# Shaping a nanobody against a bacterial PIN domain

Our target is a bacterial PIN domain-containing protein: MSGIKYLLDTNIIIGLYQRNPIVLDLLKSKQVKIDECAYSSITRMELLSYPAITPADIKTIESLLTRMTHLPIVIGIENRAIEIRRNQQMKLPDSIISATAQHHQLELLTLDKRLMGKQ

Our starting binder is a nanobody: QGQLVESGGGLVQPGGSLRLSCADAGSTVNIVSMGWYRQAPGKERELVARILFGVIISYADFVKGRFTISRDNAKSTLYLQMNSLKPEDTAMYYCAKQDSIRPSDYREYWGQGTRVTVSA

The predicted pose of the binder on its target:
Amino acid sequence: MSGIKYLLDTNIIIGLYQRNPIVLDLLKSKQVKIDECAYSSITRMELLSYPAITPADIKTIESLLTRMTHLPIVIGIENRAIEIRRNQQMKLPDSIISATAQHHQLELLTLDKRLMGKQ
Amino acid sequence: QGQLVESGGGLVQPGGSLRLSCADAGSTVNIVSMGWYRQAPGKERELVARILFGVIISYADFVKGRFTISRDNAKSTLYLQMNSLKPEDTAMYYCAKQDSIRPSDYREYWGQGTRVTVSA
């Protein structure tokens, strides 16, 4: 169907922009290809809402995001995020990202210890 | 973590130039924002220049093309090239970084500062 295997959290995407060697090594070790990657609406909102962002900067950020699949927050993801937040005391943005990965059966790529192991 | 070390400050004449350096010895995985701030005696600290997400550069209005911010990723060093210096630029200059986009994980690190004095 989609060929999507991975959900990248916001910090992984920022690391890609910066060519962070830890992030690049992680993606290389799992043989991750950009067309196998997705991102949550939360990630898009976090990147584009930073203060003092200009239209040119938005275009730059969106050009990288366009290479990956945008996964919207649908009702199934909302319901799962509600359960995660209630049961695990997880903050809302993280619970939505985790719920998105679970809903689409994707491996969540993150450097956040709290999100690691939410298979 | 709080391992930002500024250097390159000093005394210069009006019209002169200085290059400030900020060595980042920390092991922070991602840097959301890095920038230079300054504080003159009796004034509030103010932004001079910033790099966001490694790609977005912003300057305060008073810079007016005189300063250039840059980063050498291989050396983990942030620079501020200051040209056409004026007495009004006299201040302590601080390097700062932020390593999380989310308020709940927000960490802000500051250097000790380097003094810039511009006087005849």
């Amino acid at each position: 169907m989609s060929g999507i295997k991975y959900l990248l959290d916001t910090n992984i995407i920022i690391g890609l922009y910066q060519r962070n060697p830890i992030v690049l090594d992680l993606l290389k070790s799992k043989q991750v290809k950009i067309d196998e990657c997705a991102y949550s609406s939360i990630t898009r909102m976090e990147l584009l809402s930073y203060p003092a962002i200009t239209p040119a900067d938005i275009k730059t950020i969106e050009s990288l995001l366009t290479r990956m699949t945008h996964l919207p927050i649908v009702i199934g993801i909302e319901n799962r995020a509600i359960e995660i937040r209630r049961n695990q005391q997880m903050k809302l943005p993280d619970s939505i990202i985790s719920a998105t990965a679970q809903h689409h059966q994707l491996e969540l790529l993150t450097l956040d210890k709290r999100l690691m192991g939410k298979q | 973590q709080g391992q930002l070390v500024e250097s390159g400050g000093g005394l210069v004449q009006p019209g002169g130039s200085l290059r400030l350096s900020c060595a980042d010895a920390g092991s922070t995985v991602n840097i959301v924002s890095m920038g230079w701030y300054r504080q003159a005696p009796g004034k509030e600290r103010e932004l001079v220049a910033r790099i966001l997400f490694g790609v977005i550069i912003s300057y305060a209005d008073f810079v007016k093309g005189r300063f250039t911010i840059s980063r050498d990723n291989a050396k983990s060093t942030l620079y501020l090239q200051m040209n056409s210096l004026k007495p009004e630029d006299t201040a302590m200059y601080y390097c700062a970084k932020q390593d999380s986009i989310r308020p709940s994980d927000y960490r802000e690190y500051w250097g000790q500062g380097t003094r810039v004095t511009v006087s005849a």

On the target, helices supply hydrophobic Ile14, Leu47 and Ile61, a loop presents Tyr50, and Glu46, Asp57 and Asp94 add negative charge. The nanobody meets this site with all three binding loops, CDR1 to CDR3. Numbering runs sequentially along each chain, without an antibody scheme.

Each step mutates the best binder so far, the incumbent. Every structure and every shift in binding here comes from computation, not experiment.

## CDR1 and the target's Tyr50

We begin with Val32 to Leu, where the valine rests against target Tyr50. Predicted affinity decreases sharply. No reliable bound arrangement emerges, so we can only suspect that the longer side chain lacks room.

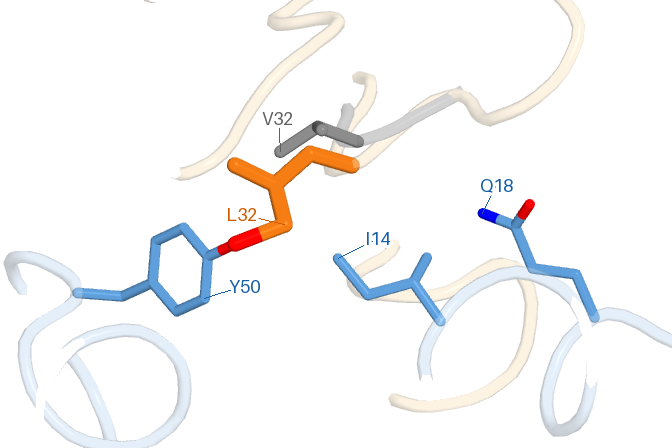
Val32 to Leu, with the old side chain gray, the new one orange, and target Ile14, Gln18 and Tyr50 blue. Only one of the repeated predictions is pictured each time, with dashes for its possible hydrogen bonds; the text goes by what most predictions agree on, which may be fewer bonds.

Next door is Ser33 to Leu. The serine only grazes target Tyr50. This mutation is predicted to strengthen binding, and we keep it. Leucine packs against the ring, probably covering surface that serine left exposed. Elsewhere, binder Arg50 gains a salt bridge to target Asp57.

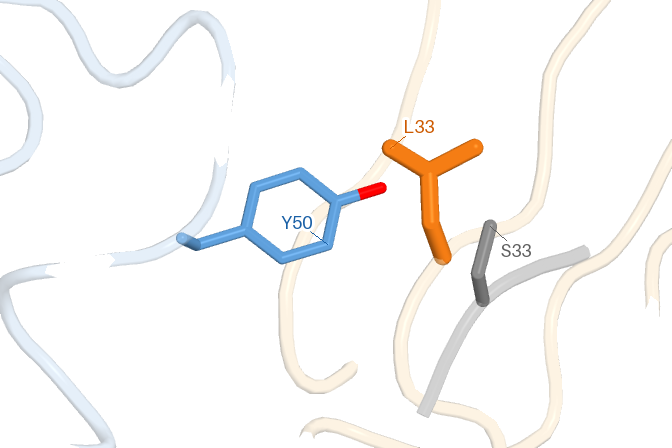
Ser33 to Leu, beside target Tyr50.

## CDR2 and the hydrophobic patch

Now we pair Val55 to Ile with Tyr106 to Arg. The valine touches target Tyr17, while the tyrosine, in CDR3, has no steady partner. Predicted affinity increases, giving a new incumbent. Ile55 reaches target Leu64 as well as Tyr17, and Arg106 lies against target Tyr50. Either addition could explain the gain.

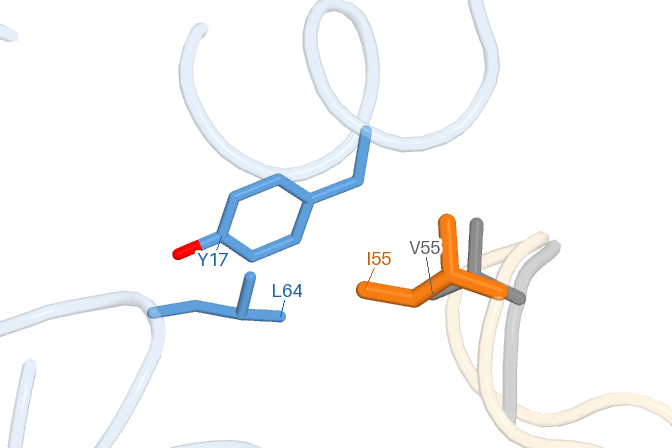
Val55 to Ile, with target Tyr17 and Leu64.

Consider Phe53 to His. The phenylalanine nestles among target Ile14, Leu47, Tyr50 and Ile61. The change is predicted to weaken binding, so the incumbent stands. Histidine hydrogen-bonds to the backbone of target Leu47 but packs against that residue alone. Apparently the bond cannot repay the hydrophobic contact lost with a smaller, more polar ring.

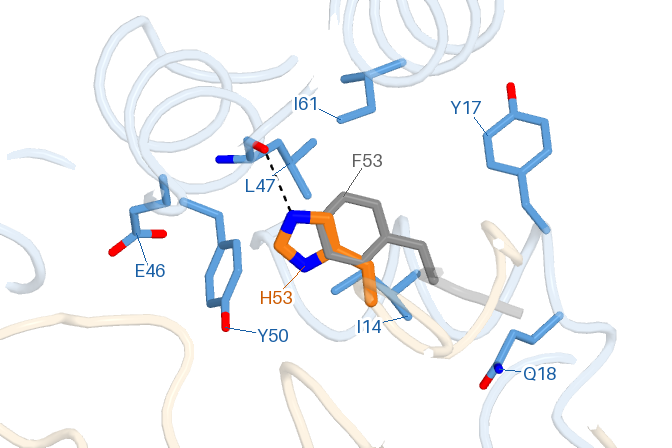
Phe53 to His, among target Ile14, Leu47, Tyr50 and Ile61.

What about Phe53 to Tyr, starting from those same contacts? Predicted affinity increases, and tyrosine is carried forward. It also bonds to the backbone of target Leu47, while still packing against Ile14, Leu47 and Ile61. The likely advantage is gaining a hydrogen bond with most of the packing intact.

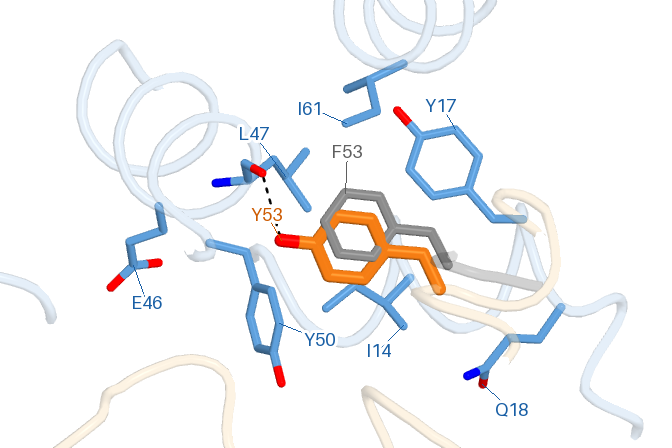
Phe53 to Tyr, among target Ile14, Leu47, Tyr50 and Ile61.

Tyr53 to Ala then replaces the side chain making that bond and those contacts. We see a large decrease in predicted affinity, and no convincing complex. A methyl group presumably cannot fill the ring's space.

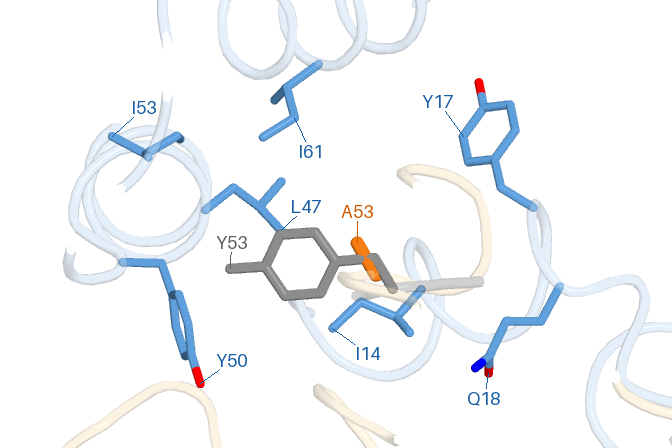
Tyr53 to Ala, with target Ile14, Leu47 and Ile61.

## Around the target's Asp57

We move to Ile56 to Asp. The isoleucine leans on target Asp57 and Ile61. Predicted affinity decreases. Aspartate gains a hydrogen bond to target Thr60, but it also brings negative charge close to Asp57, and repulsion plausibly outweighs the bond.

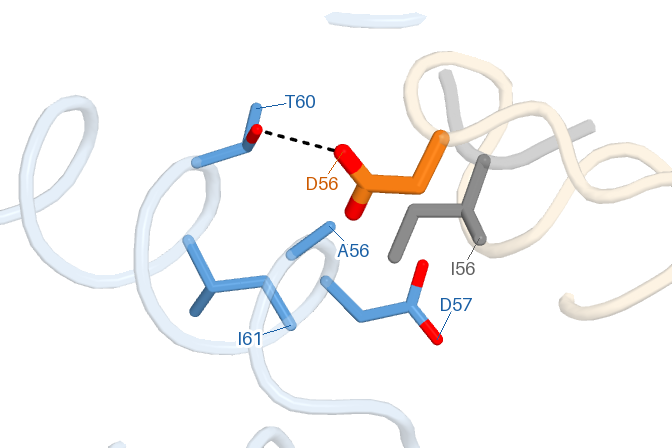
Ile56 to Asp, near target Asp57, Thr60 and Ile61.

Ile56 to Asn replaces the same isoleucine. Predicted affinity is essentially unchanged, and the incumbent stays. Like aspartate, asparagine touches target Asp57 and hydrogen-bonds to Thr60, but it is neutral. That comparison points to charge as aspartate's problem.

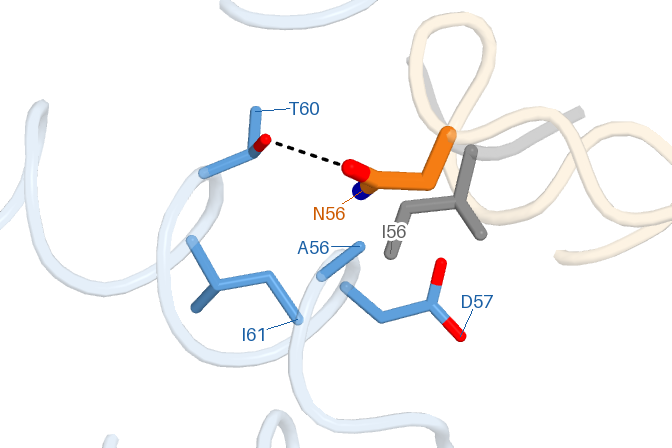
Ile56 to Asn, near target Asp57, Thr60 and Ile61.

Now take Arg50 to Ser. In the incumbent, this arginine merely brushes target Tyr50. The mutation is predicted to weaken binding greatly, and the nanobody can no longer be placed with confidence. So faint a contact does not explain that. The arginine's salt bridge to target Asp57 in several other variants suggests that its charge may matter.

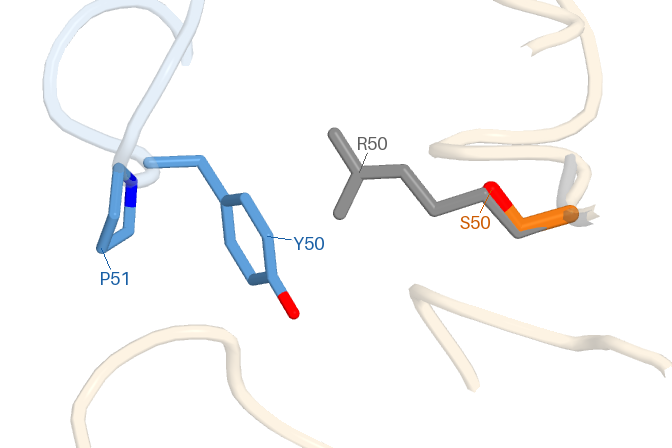
Arg50 to Ser, overlaid on the earlier design's pose, with target Tyr50 and Pro51.

The next step combines Arg50 to Asp with Ile56 to Phe, replacing the light touch on target Tyr50 and the packing against Asp57 and Ile61. Predicted affinity decreases steeply, with no trustworthy complex to inspect. Reversing a charge near an acidic surface could be responsible, as could the bulky ring.

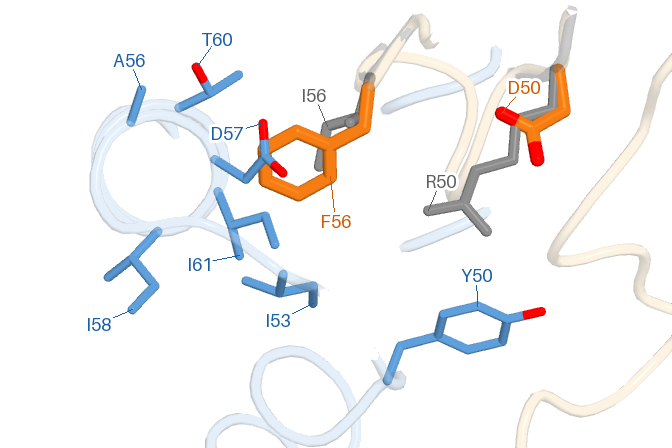
Arg50 to Asp and Ile56 to Phe, overlaid on the earlier pose, with target Tyr50, Asp57 and Ile61.

## CDR3 and the target's Lys91

Over in CDR3 we have Asp105 to Trp, where the aspartate forms a salt bridge with target Lys91. This is predicted to weaken binding, so aspartate stays. Tryptophan lies against the lysine, but that packing seems a poor exchange for a pair of opposite charges.

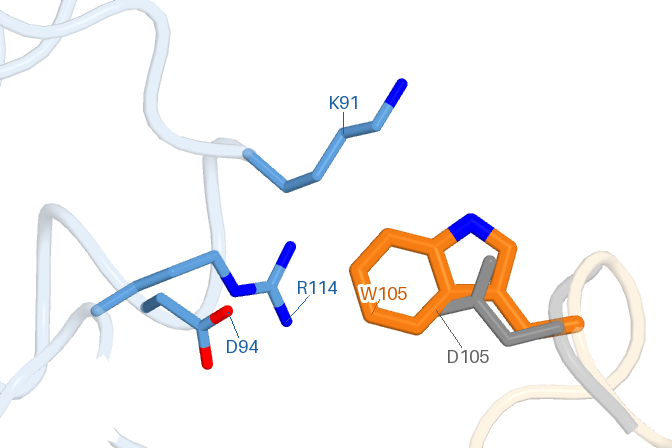
Asp105 to Trp, with target Lys91, Asp94 and Arg114.

## Across the CDR1 and CDR2 face

Asn30 to Thr comes together with Ile56 to Ala. The asparagine touches and hydrogen-bonds to target Asn11, and the isoleucine still contacts target Asp57 and Ile61. Predicted affinity increases, and both mutations join the incumbent. Thr30 now packs against target Ile14, and Ala56 against target Asp57 and Thr60. Binder Arg50 regains its salt bridge and Leu33 its contact with target Tyr50, although binder Thr28 and Val29 lose contacts. The loops may be settling more comfortably, but we cannot credit either mutation alone.

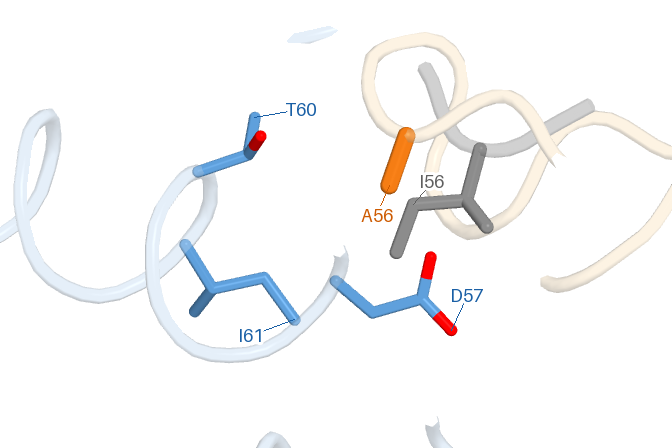
Ile56 to Ala, with target Asp57, Thr60 and Ile61.

Next is Tyr53 to Gln. Recall that the tyrosine sits among target Ile14, Leu47 and Ile61 and bonds to the Leu47 backbone. The result is a large decrease in predicted affinity, without a dependable bound structure. Glutamine can form hydrogen bonds, but probably cannot stand in for a broad aromatic surface.

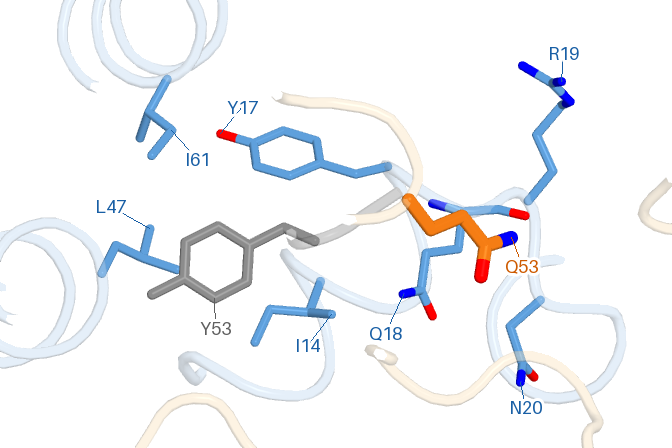
Tyr53 to Gln, overlaid on the earlier pose, with target Ile14, Leu47 and Ile61.

Leu33 to Trp changes a residue resting on target Tyr50. Predicted affinity decreases. Tryptophan still meets that ring, but binder Gln98 loses its hydrogen bond to it and Arg106 loses its packing. The larger side chain appears to crowd out its neighbors.

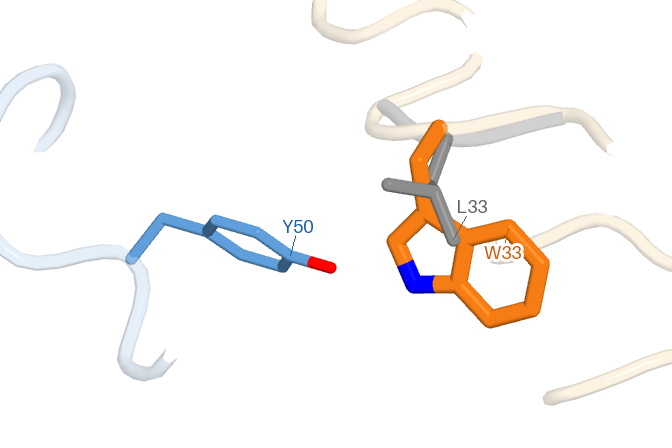
Leu33 to Trp, beside target Tyr50.

Now Ile31 to Leu accompanies Tyr53 to Glu. The isoleucine's backbone hydrogen-bonds to target Gln18, while the tyrosine occupies the hydrophobic patch. Together they are predicted to weaken binding severely, and no clear binding mode remains. Burying a charge in the patch is the likelier cause, though the leucine's effect is not isolated.

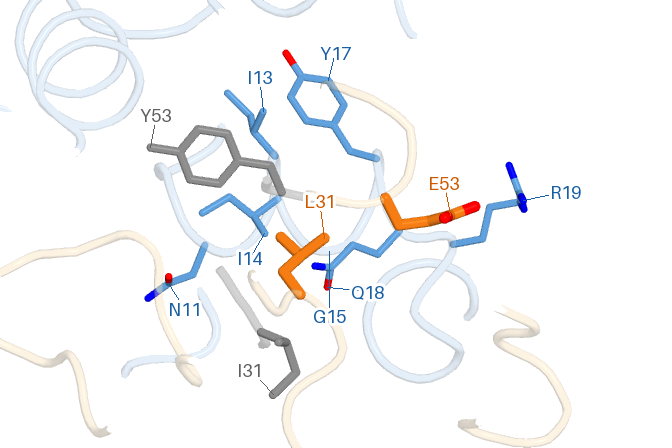
Ile31 to Leu and Tyr53 to Glu, overlaid on the earlier pose, with target Ile14, Tyr17 and Gln18.

Tyr53 to Glu also comes paired with Ala56 to Lys. The tyrosine starts in the same patch, and the alanine against target Asp57 and Thr60. Again predicted affinity decreases sharply, leaving the placement uncertain. Lysine might complement target Asp57, but any benefit seems overwhelmed by the glutamate common to both steps.

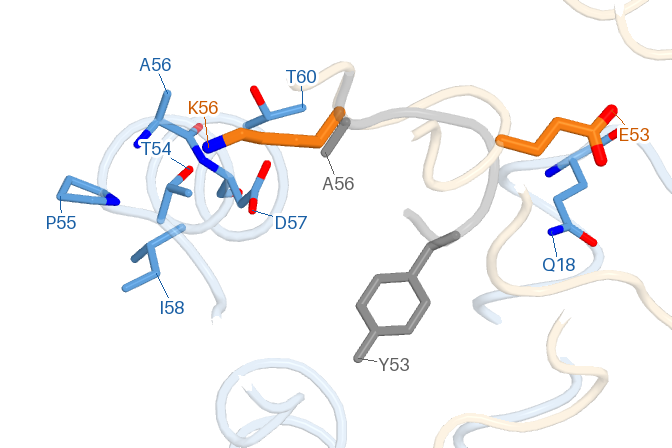
Tyr53 to Glu and Ala56 to Lys, overlaid on the earlier pose, with target Gln18, Asp57 and Thr60.

Take Leu33 to Ile with Tyr53 to Phe. The leucine contacts target Tyr50, and the tyrosine holds the patch and the backbone of target Leu47. The pair is predicted to weaken binding and is not kept. Isoleucine still touches target Tyr50 and phenylalanine fills the patch, but the backbone hydrogen bond is gone. That fits our earlier comparison of these rings, although isoleucine may contribute.

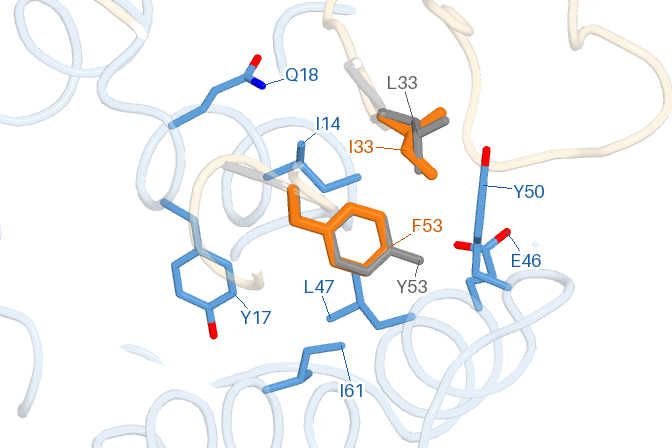
Leu33 to Ile and Tyr53 to Phe, with target Ile14, Leu47, Tyr50 and Ile61.

## The whole interface

The best design carries Asn30 to Thr, Ser33 to Leu, Phe53 to Tyr, Val55 to Ile, Ile56 to Ala and Tyr106 to Arg. Its predicted affinity is far higher than at the start, and its interface is modelled with confidence.

Here is its sequence: QGQLVESGGGLVQPGGSLRLSCADAGSTVTIVLMGWYRQAPGKERELVARILYGIAISYADFVKGRFTISRDNAKSTLYLQMNSLKPEDTAMYYCAKQDSIRPSDRREYWGQGTRVTVSA

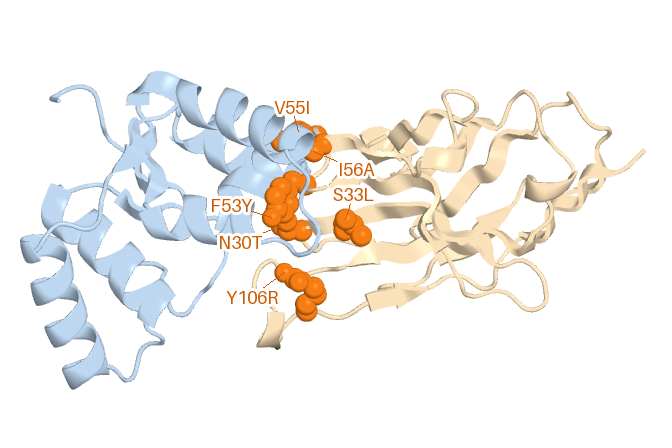
The final complex, with the target pale blue, the binder pale orange and the changed side chains as orange spheres.

So what does this target want? Above all, the predictions favor tyrosine at binder position 53, with a ring to cover target Ile14, Leu47 and Ile61 and a hydroxyl to reach the backbone. Around target Tyr50, they favor moderately sized hydrophobic residues, the binder's Val32 and Leu33, alongside Leu52 and hydrogen-bonding Gln98. Binder Ile55 with Arg106, and Thr30 with Ala56, are supported as pairs.

The predictions also favor complementary charge. Binder Arg50 meets target Asp57, and Arg102, never mutated here, meets target Glu46 and Asp94. Near target Lys91, aspartate is preferred to tryptophan at binder position 105. On the binder, they argue against extra bulk at 32, tryptophan at 33, negative charge at 56, removing Arg50, and giving up the large aromatic ring at 53.